# Substitutions in a minibinder against a Fibrobacteraceae TIR domain-containing protein

Target sequence: MALFNINRFEKIARESRGTIVESAAQESVRLNSEMYCFSQFDDLKKYDIFLSHSYKDRIAVAGLVKYLKKQYGYEIYVDWIEDNTLDRTSVTKETANVIKNRMKNCKCLFYVTSENAPSSKWMPWELGLMDGLKGRVAICPLIRGTSSSDVYQGQEYLGIYPYISENPKKGSDELTLWVNDNEACYVKFKAWLDGKLPCLHKDDE

Starting binder sequence: NEEDEELEEEFIDLLLASLQRLDAKLRDPGRTESQRAIIAYMARYTRSLLRSYRRERARRERREREEQ

This is the structural model for those sequences.
Amino acid sequence: MALFNINRFEKIARESRGTIVESAAQESVRLNSEMYCFSQFDDLKKYDIFLSHSYKDRIAVAGLVKYLKKQYGYEIYVDWIEDNTLDRTSVTKETANVIKNRMKNCKCLFYVTSENAPSSKWMPWELGLMDGLKGRVAICPLIRGTSSSDVYQGQEYLGIYPYISENPKKGSDELTLWVNDNEACYVKFKAWLDGKLPCLHKDDE
Amino acid sequence: NEEDEELEEEFIDLLLASLQRLDAKLRDPGRTESQRAIIAYMARYTRSLLRSYRRERARRERREREEQ
Repeated sequence: MALFNINRFEKIARESRGTIVESAAQESVRLNSEMYCFSQFDDLKKYDIFLSHSYKDRIAVAGLVKYLKKQYGYEIYVDWIEDNTLDRTSVTKETANVIKNRMKNCKCLFYVTSENAPSSKWMPWELGLMDGLKGRVAICPLIRGTSSSDVYQGQEYLGIYPYISENPKKGSDELTLWVNDNEACYVKFKAWLDGKLPCLHKDDE
Repeated sequence: NEEDEELEEEFIDLLLASLQRLDAKLRDPGRTESQRAIIAYMARYTRSLLRSYRRERARRERREREEQ
């Protein structure tokens, strides 16, 4: 429950708005259009989240972006850079500088990762840059939903960077996002954006 | 091309800041060998980028001296 389920967010991505019934072709056109829009950087806009991910997770990412915007109102820029096509020696200074400038307009970086999409060769660069730029980097793990706590064998970054979860606020049914160093050390996402660090909690209410 | 040089220096400074944070993460005694390998990989990649930018700056400075 604390982590994000792949199937849930793929379903959210595929669902049409309201009562509109879509053909498979209409769904595909809408999804591609939405993904394209999420990736268009607006220089006049301030973003809460720079979202990096493996292209293999793109459908779940589209659903997650729609969910976070609807549920919390966060502004998200999605970086769709294809991991398998990037060569470290072929990344131009112009491309790197463009990404740096976009990161400056974002409050933090989410790296969305799953067992379907092992570590990207581009991911270390983006994580390192944003960490050096603002020190606000978090992993957003996607799980298959039926796996135990050890589903993240390929999620080595969870121990290096904090991770994002969604849980009710203490004493409430209202959901919010949390930034976690571990199960006992966490802070509300909004407070983290304001400079607060994860801290130890006794599991009291 | 003063603007390009200024952007290059900002990026070099950012790469250095990134390395400092990676170094601090590596010094955490709670790191596993797998985590150390990932941090080392990230640092190696970042250093490679830094060397590329510094090499380009050195070439530019040499060309300018030769043109005088």

The target is a TIR domain-containing protein from Fibrobacteraceae, possibly a single domain of it. The 68-residue binder meets it with two helices. Helix 1 lies along target K100, L129, G132 and L133, with salt bridges to target K93, K100, K104 and D131. Helix 2 covers target P124, W125 and the stretch from E156 to I160.

All structures and outcomes here are computed predictions, unverified by measurement. Each candidate is built from and compared with the working design, the best so far.

## 1. S18A

Binder S18, in helix 1, hydrogen-bonds to the backbone of target G128. The predicted result of S18A is that binding deteriorates. The candidate cannot be placed reliably on the target and is set aside. Alanine lacks a hydroxyl, so the lost hydrogen bond is a plausible cause.

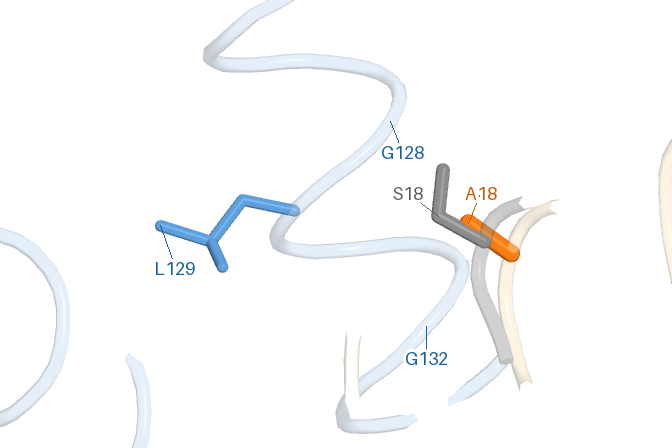
S18A near target G128, L129 and G132, with the old side chain in gray, the new one in orange and target residues in blue. Throughout, dashed lines are the polar contacts of just the one model drawn; the description keeps to bonds found in a majority of the models.

## 2. L14F + R21Q + Y45W

In helix 1, L14 packs against target K100, L129, G132 and L133, and R21 forms a salt bridge and a backbone hydrogen bond with target D131. In helix 2, Y45 rests on target R88 and W125. Carrying L14F + R21Q + Y45W, the binder is predicted to attach far less firmly. No dependable binding arrangement emerges, and the candidate is dropped. Added bulk or the lost charge could be responsible, but the effects cannot be separated.

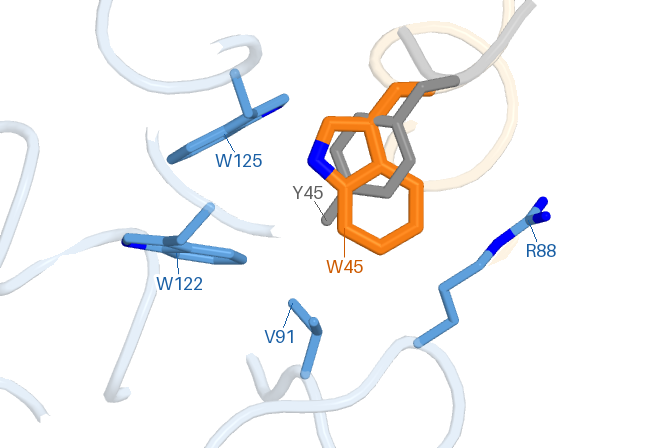
Y45W near target R88, V91, W122 and W125.

## 3. S52F

Binder S52, late in helix 2, has no stable contact with the target. S52F is expected to weaken binding and is not kept. The candidate's placement is uncertain, so contacts offer no explanation.

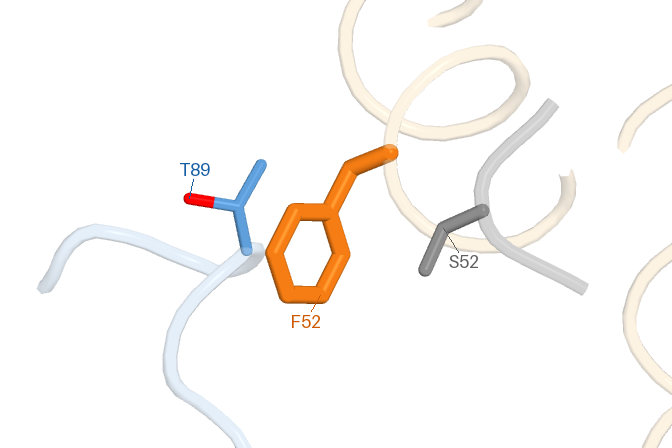
S52F near target T89.

## 4. L14R

Binder L14 occupies the largely nonpolar patch around target L129, G132 and L133, also touching target K100. Following L14R, the target is predicted to be bound far worse than by the working design, which stays unchanged. The complex is not modelled convincingly. A long, positive side chain probably suits neither this patch nor the neighboring target K100 and K104.

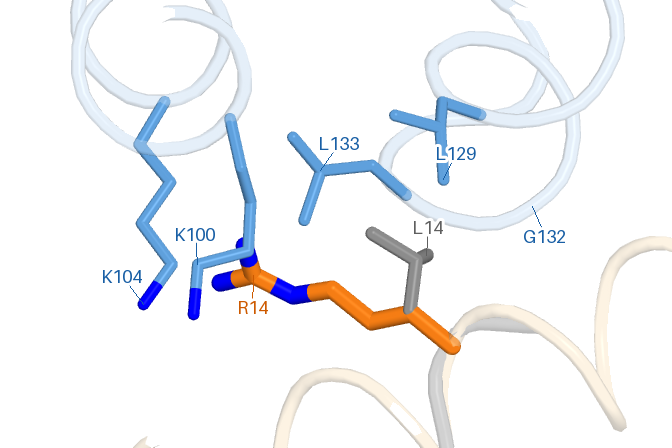
L14R, overlaid on the earlier design's pose, near target K100, K104, L129, G132 and L133.

## 5. E6R + L15F + Q20R + I38F

In helix 1, E6 and Q20 make no lasting target contact, and L15 only grazes target L129. In helix 2, I38 packs against target E156, Y157 and I160. For the E6R + L15F + Q20R + I38F variant, predicted affinity improves, and it becomes the working design.

Binder F15 reaches target W125, and F38 lies against target M123, Y157, L158 and I160. Neither new arginine engages the target. Broader nonpolar packing may outweigh the loss of the R21 and K25 salt bridges to target D131, though this candidate isolates no single substitution.

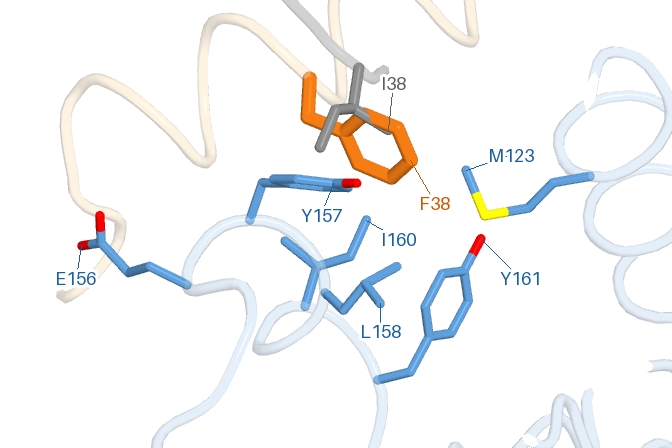
I38F near target M123, E156, Y157, L158, I160 and Y161.

## 6. K25M

Binder K25, in helix 1, now hydrogen-bonds to the backbone of target I160 and packs against target I160 and Y161. Introducing K25M sharply decreases predicted affinity, so lysine stays. Methionine touches only target I160, and binder S18 loses its bond to target G128, although R21 regains its salt bridge. The lysine amine probably matters, since methionine offers similar length but no side-chain hydrogen-bond donor.

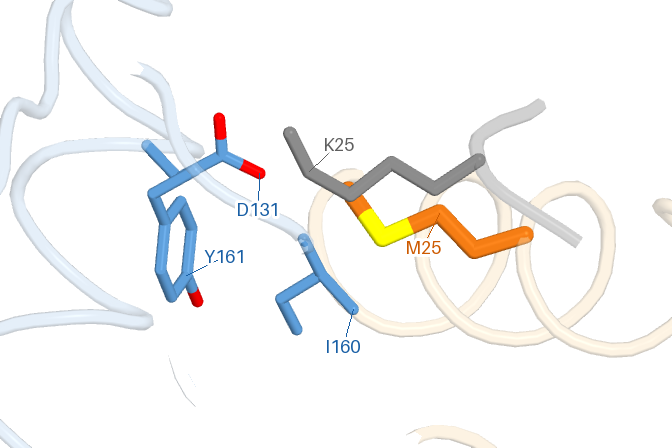
K25M near target D131, I160 and Y161.

## 7. L14A

In the working design, L14 contacts target K100, L129 and L133. The prediction for L14A is that binding improves, and the substitution is carried forward. Alanine touches only target L133, but binder F15 gains target G128 and L129, while the E8 salt bridge to target K93 is lost. A small residue may let helix 1 settle closer, which also fits the poor results of the candidates with phenylalanine or arginine here.

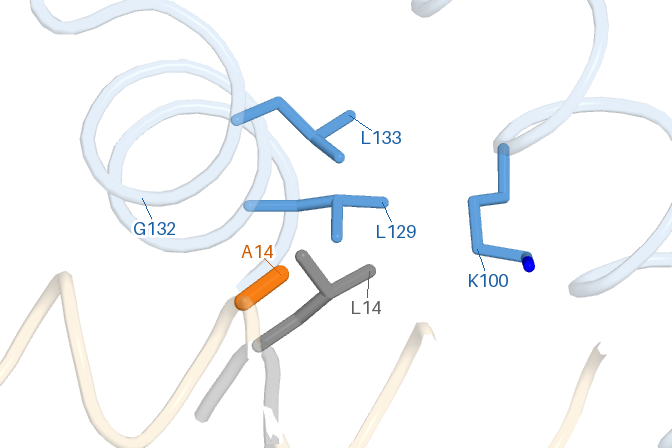
L14A near target K100, L129, G132 and L133.

## 8. F38I

Binder F38 packs against target M123, Y157, L158 and I160, and this substitution restores the starting residue. Carrying F38I, the binder is expected to attach less firmly, so phenylalanine is retained. Isoleucine reaches only target E156 and I160, and binder R21 loses its hold on target D131. The ring probably fills this site better and likely contributed to the gain in candidate 5.

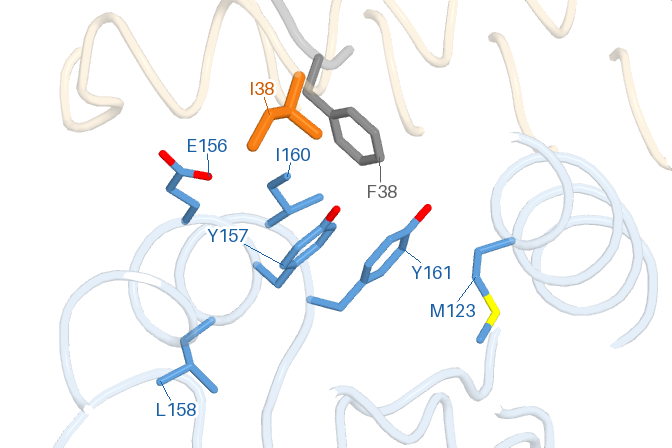
F38I near target M123, E156, Y157, L158, I160 and Y161.

## 9. L16S

Binder L16, in helix 1, does not engage the target. L16S is expected to leave binding about as it is, and the working design keeps leucine. Serine makes no stable contact either, and shifts elsewhere appear to balance out, consistent with a position outside the interface.

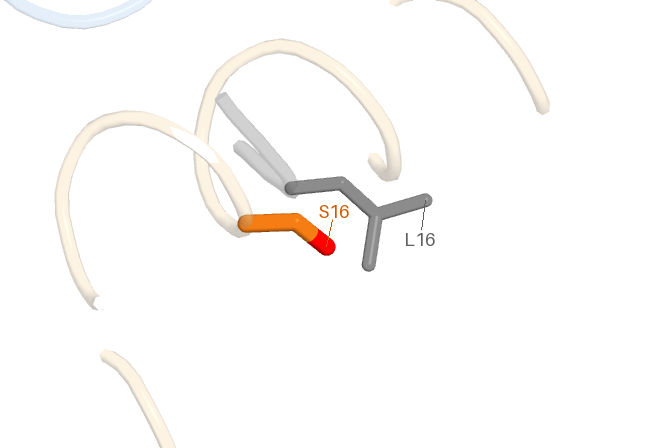
L16S, with no target residue close enough to be drawn.

## 10. F15Y + R21K + Q35W

Binder F15 packs against target W125, G128 and L129, while R21 hydrogen-bonds to the backbone of target D131 and touches target G135. Q35, in helix 2, hydrogen-bonds to target E156 and lies against target Y157 and I160. Following F15Y + R21K + Q35W, the target is predicted to be bound far worse than by the working design. The candidate finds no reliable placement and is discarded. A buried tyrosine hydroxyl, a shorter basic residue or a bulky tryptophan could each contribute.

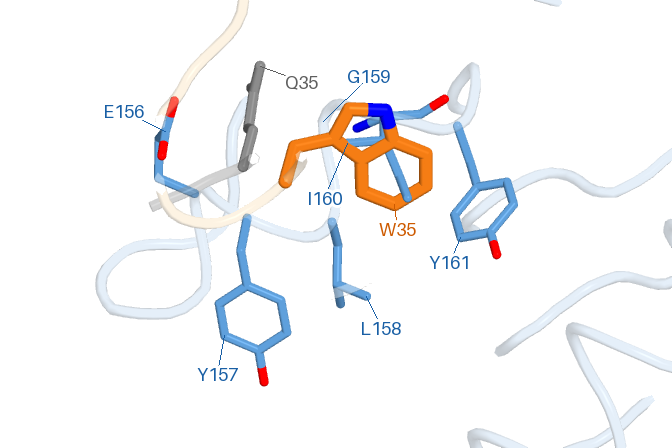
Q35W, overlaid on the earlier design's pose, near target residues E156 to Y161.

## 11. Y41S

Binder Y41, in helix 2, packs against target P124. For the Y41S variant, predicted affinity declines steeply, and tyrosine stays. Serine makes no lasting contact, and binder A17, R21 and K25 also lose packing. Aromatic rings stack well on proline, so removing this one plausibly costs a useful support.

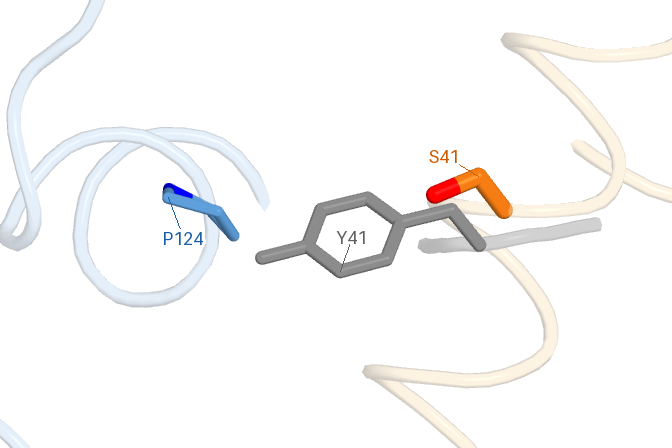
Y41S near target P124.

## 12. R21K

Binder R21 packs against target D131 and G135 and hydrogen-bonds to the D131 backbone. Introducing R21K alone decreases predicted affinity, and arginine is kept. Lysine preserves the hydrogen bond and forms a salt bridge with target D131, but loses the packing. Charge alone therefore seems insufficient, and arginine's broad, flat end may fit this surface better.

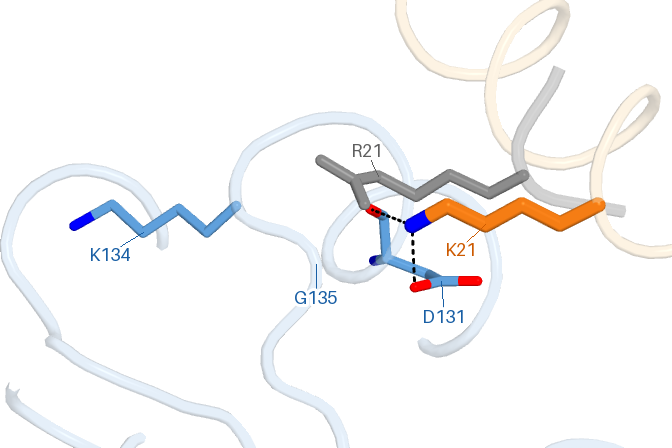
R21K near target D131, K134 and G135.

## 13. F11L

Binder F11, in helix 1, contacts target A96, N97, K100, W125 and L129. The modelled result of F11L is that binding improves, making this the working design. Leucine touches only target L129, but binder D4 forms a salt bridge with target K93, L7 packs against that same lysine, and E10 packs against target K100. The smaller side chain may allow the start of helix 1 to approach more closely.

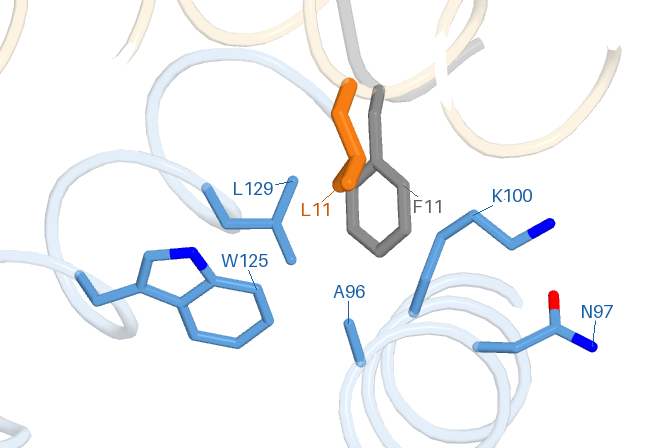
F11L near target A96, N97, K100, W125 and L129.

## 14. D23E + T46H + S52F

Binder D23, in helix 1, and T46 and S52, in helix 2, all lack stable target contacts. Carrying D23E + T46H + S52F, the binder is predicted to attach more firmly, and all three are carried forward.

H46 just brushes target P124 and G128, while E23 and F52 remain unengaged. Elsewhere, binder A14 gains target G132, S18 hydrogen-bonds to target D131, and L22 meets target I160, as some packing by A17, R21 and K25 disappears. The benefit may be indirect and cannot be assigned to one substitution. S52F was unfavorable alone in candidate 3, so its effect is either context-dependent or outweighed here.

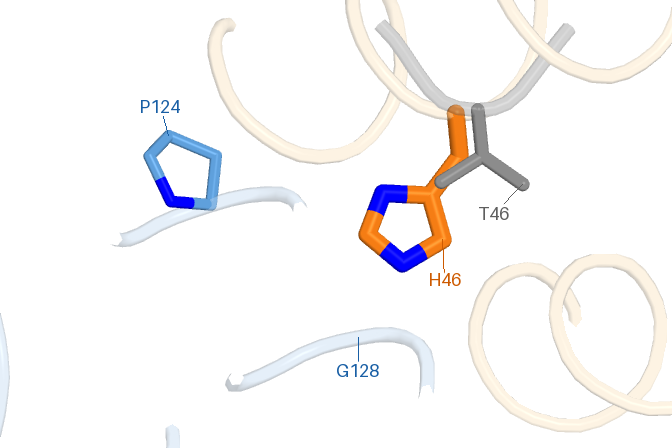
T46H near target P124 and G128.

## 15. A14L + F38I + H46N + L49H

Binder A14 sits against target G132 and L133, and F38 against target P118, E156, Y157 and I160. H46 lightly touches target P124 and G128, and L49, in helix 2, packs on target W125. A14L + F38I + H46N + L49H is expected to weaken binding greatly and is not adopted.

L14 trades target G132 for K100 and L129, I38 loses target P118, N46 grazes target G128, and H49 stays on target W125. Binder L11 and S18 lose their contacts with target L129 and D131, respectively. The decline agrees with the earlier single substitutions at 14 and 38, leaving the effects of H46N and L49H unresolved.

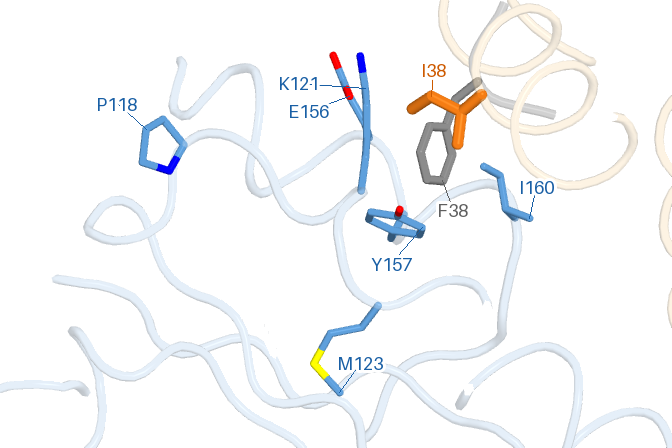
F38I near target P118, K121, M123, E156, Y157 and I160.

## Final design and the target's preferences

The best design is candidate 14, which carries E6R + F11L + L14A + L15F + Q20R + D23E + I38F + T46H + S52F. It is predicted to bind far better than the starting binder, with a confidently modelled interface.

Final binder sequence: NEEDERLEEELIDAFLASLRRLEAKLRDPGRTESQRAFIAYMARYHRSLLRFYRRERARRERREREEQ

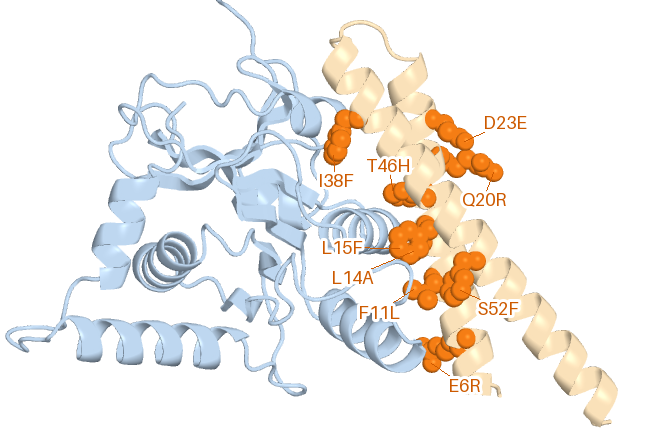
The final complex, with the target in pale blue, the binder in pale orange and side chains that differ from the start as orange spheres.

Along binder helix 1, the predictions favor a compact nonpolar face: leucine at 11 against target L129 and alanine at 14 against target G132 and L133. F15 covers target W125, G128 and L129, though its benefit was never isolated. The preferred polar residues are serine at 18 and arginine at 21, both bonding to target D131, and lysine at 25 beside target I160. Binder E8 and E10 complement target K93, K100 and K104, whereas R6 sits near the like charge of target K104.

Along helix 2, the predictions favor phenylalanine at 38, against target P118, Y157 and I160, and tyrosine at 41, although its contact with target P124 is not stable in the final model. Binder M42, Y45 and L49 cover target P124 and W125, and R31, S34 and Q35 hydrogen-bond to the target's Q155 to G159 stretch.

The predictions disfavor large or positively charged residues at binder position 14, smaller replacements for F38 or Y41, removal of the polar groups at 18 and 25, and lysine in place of R21.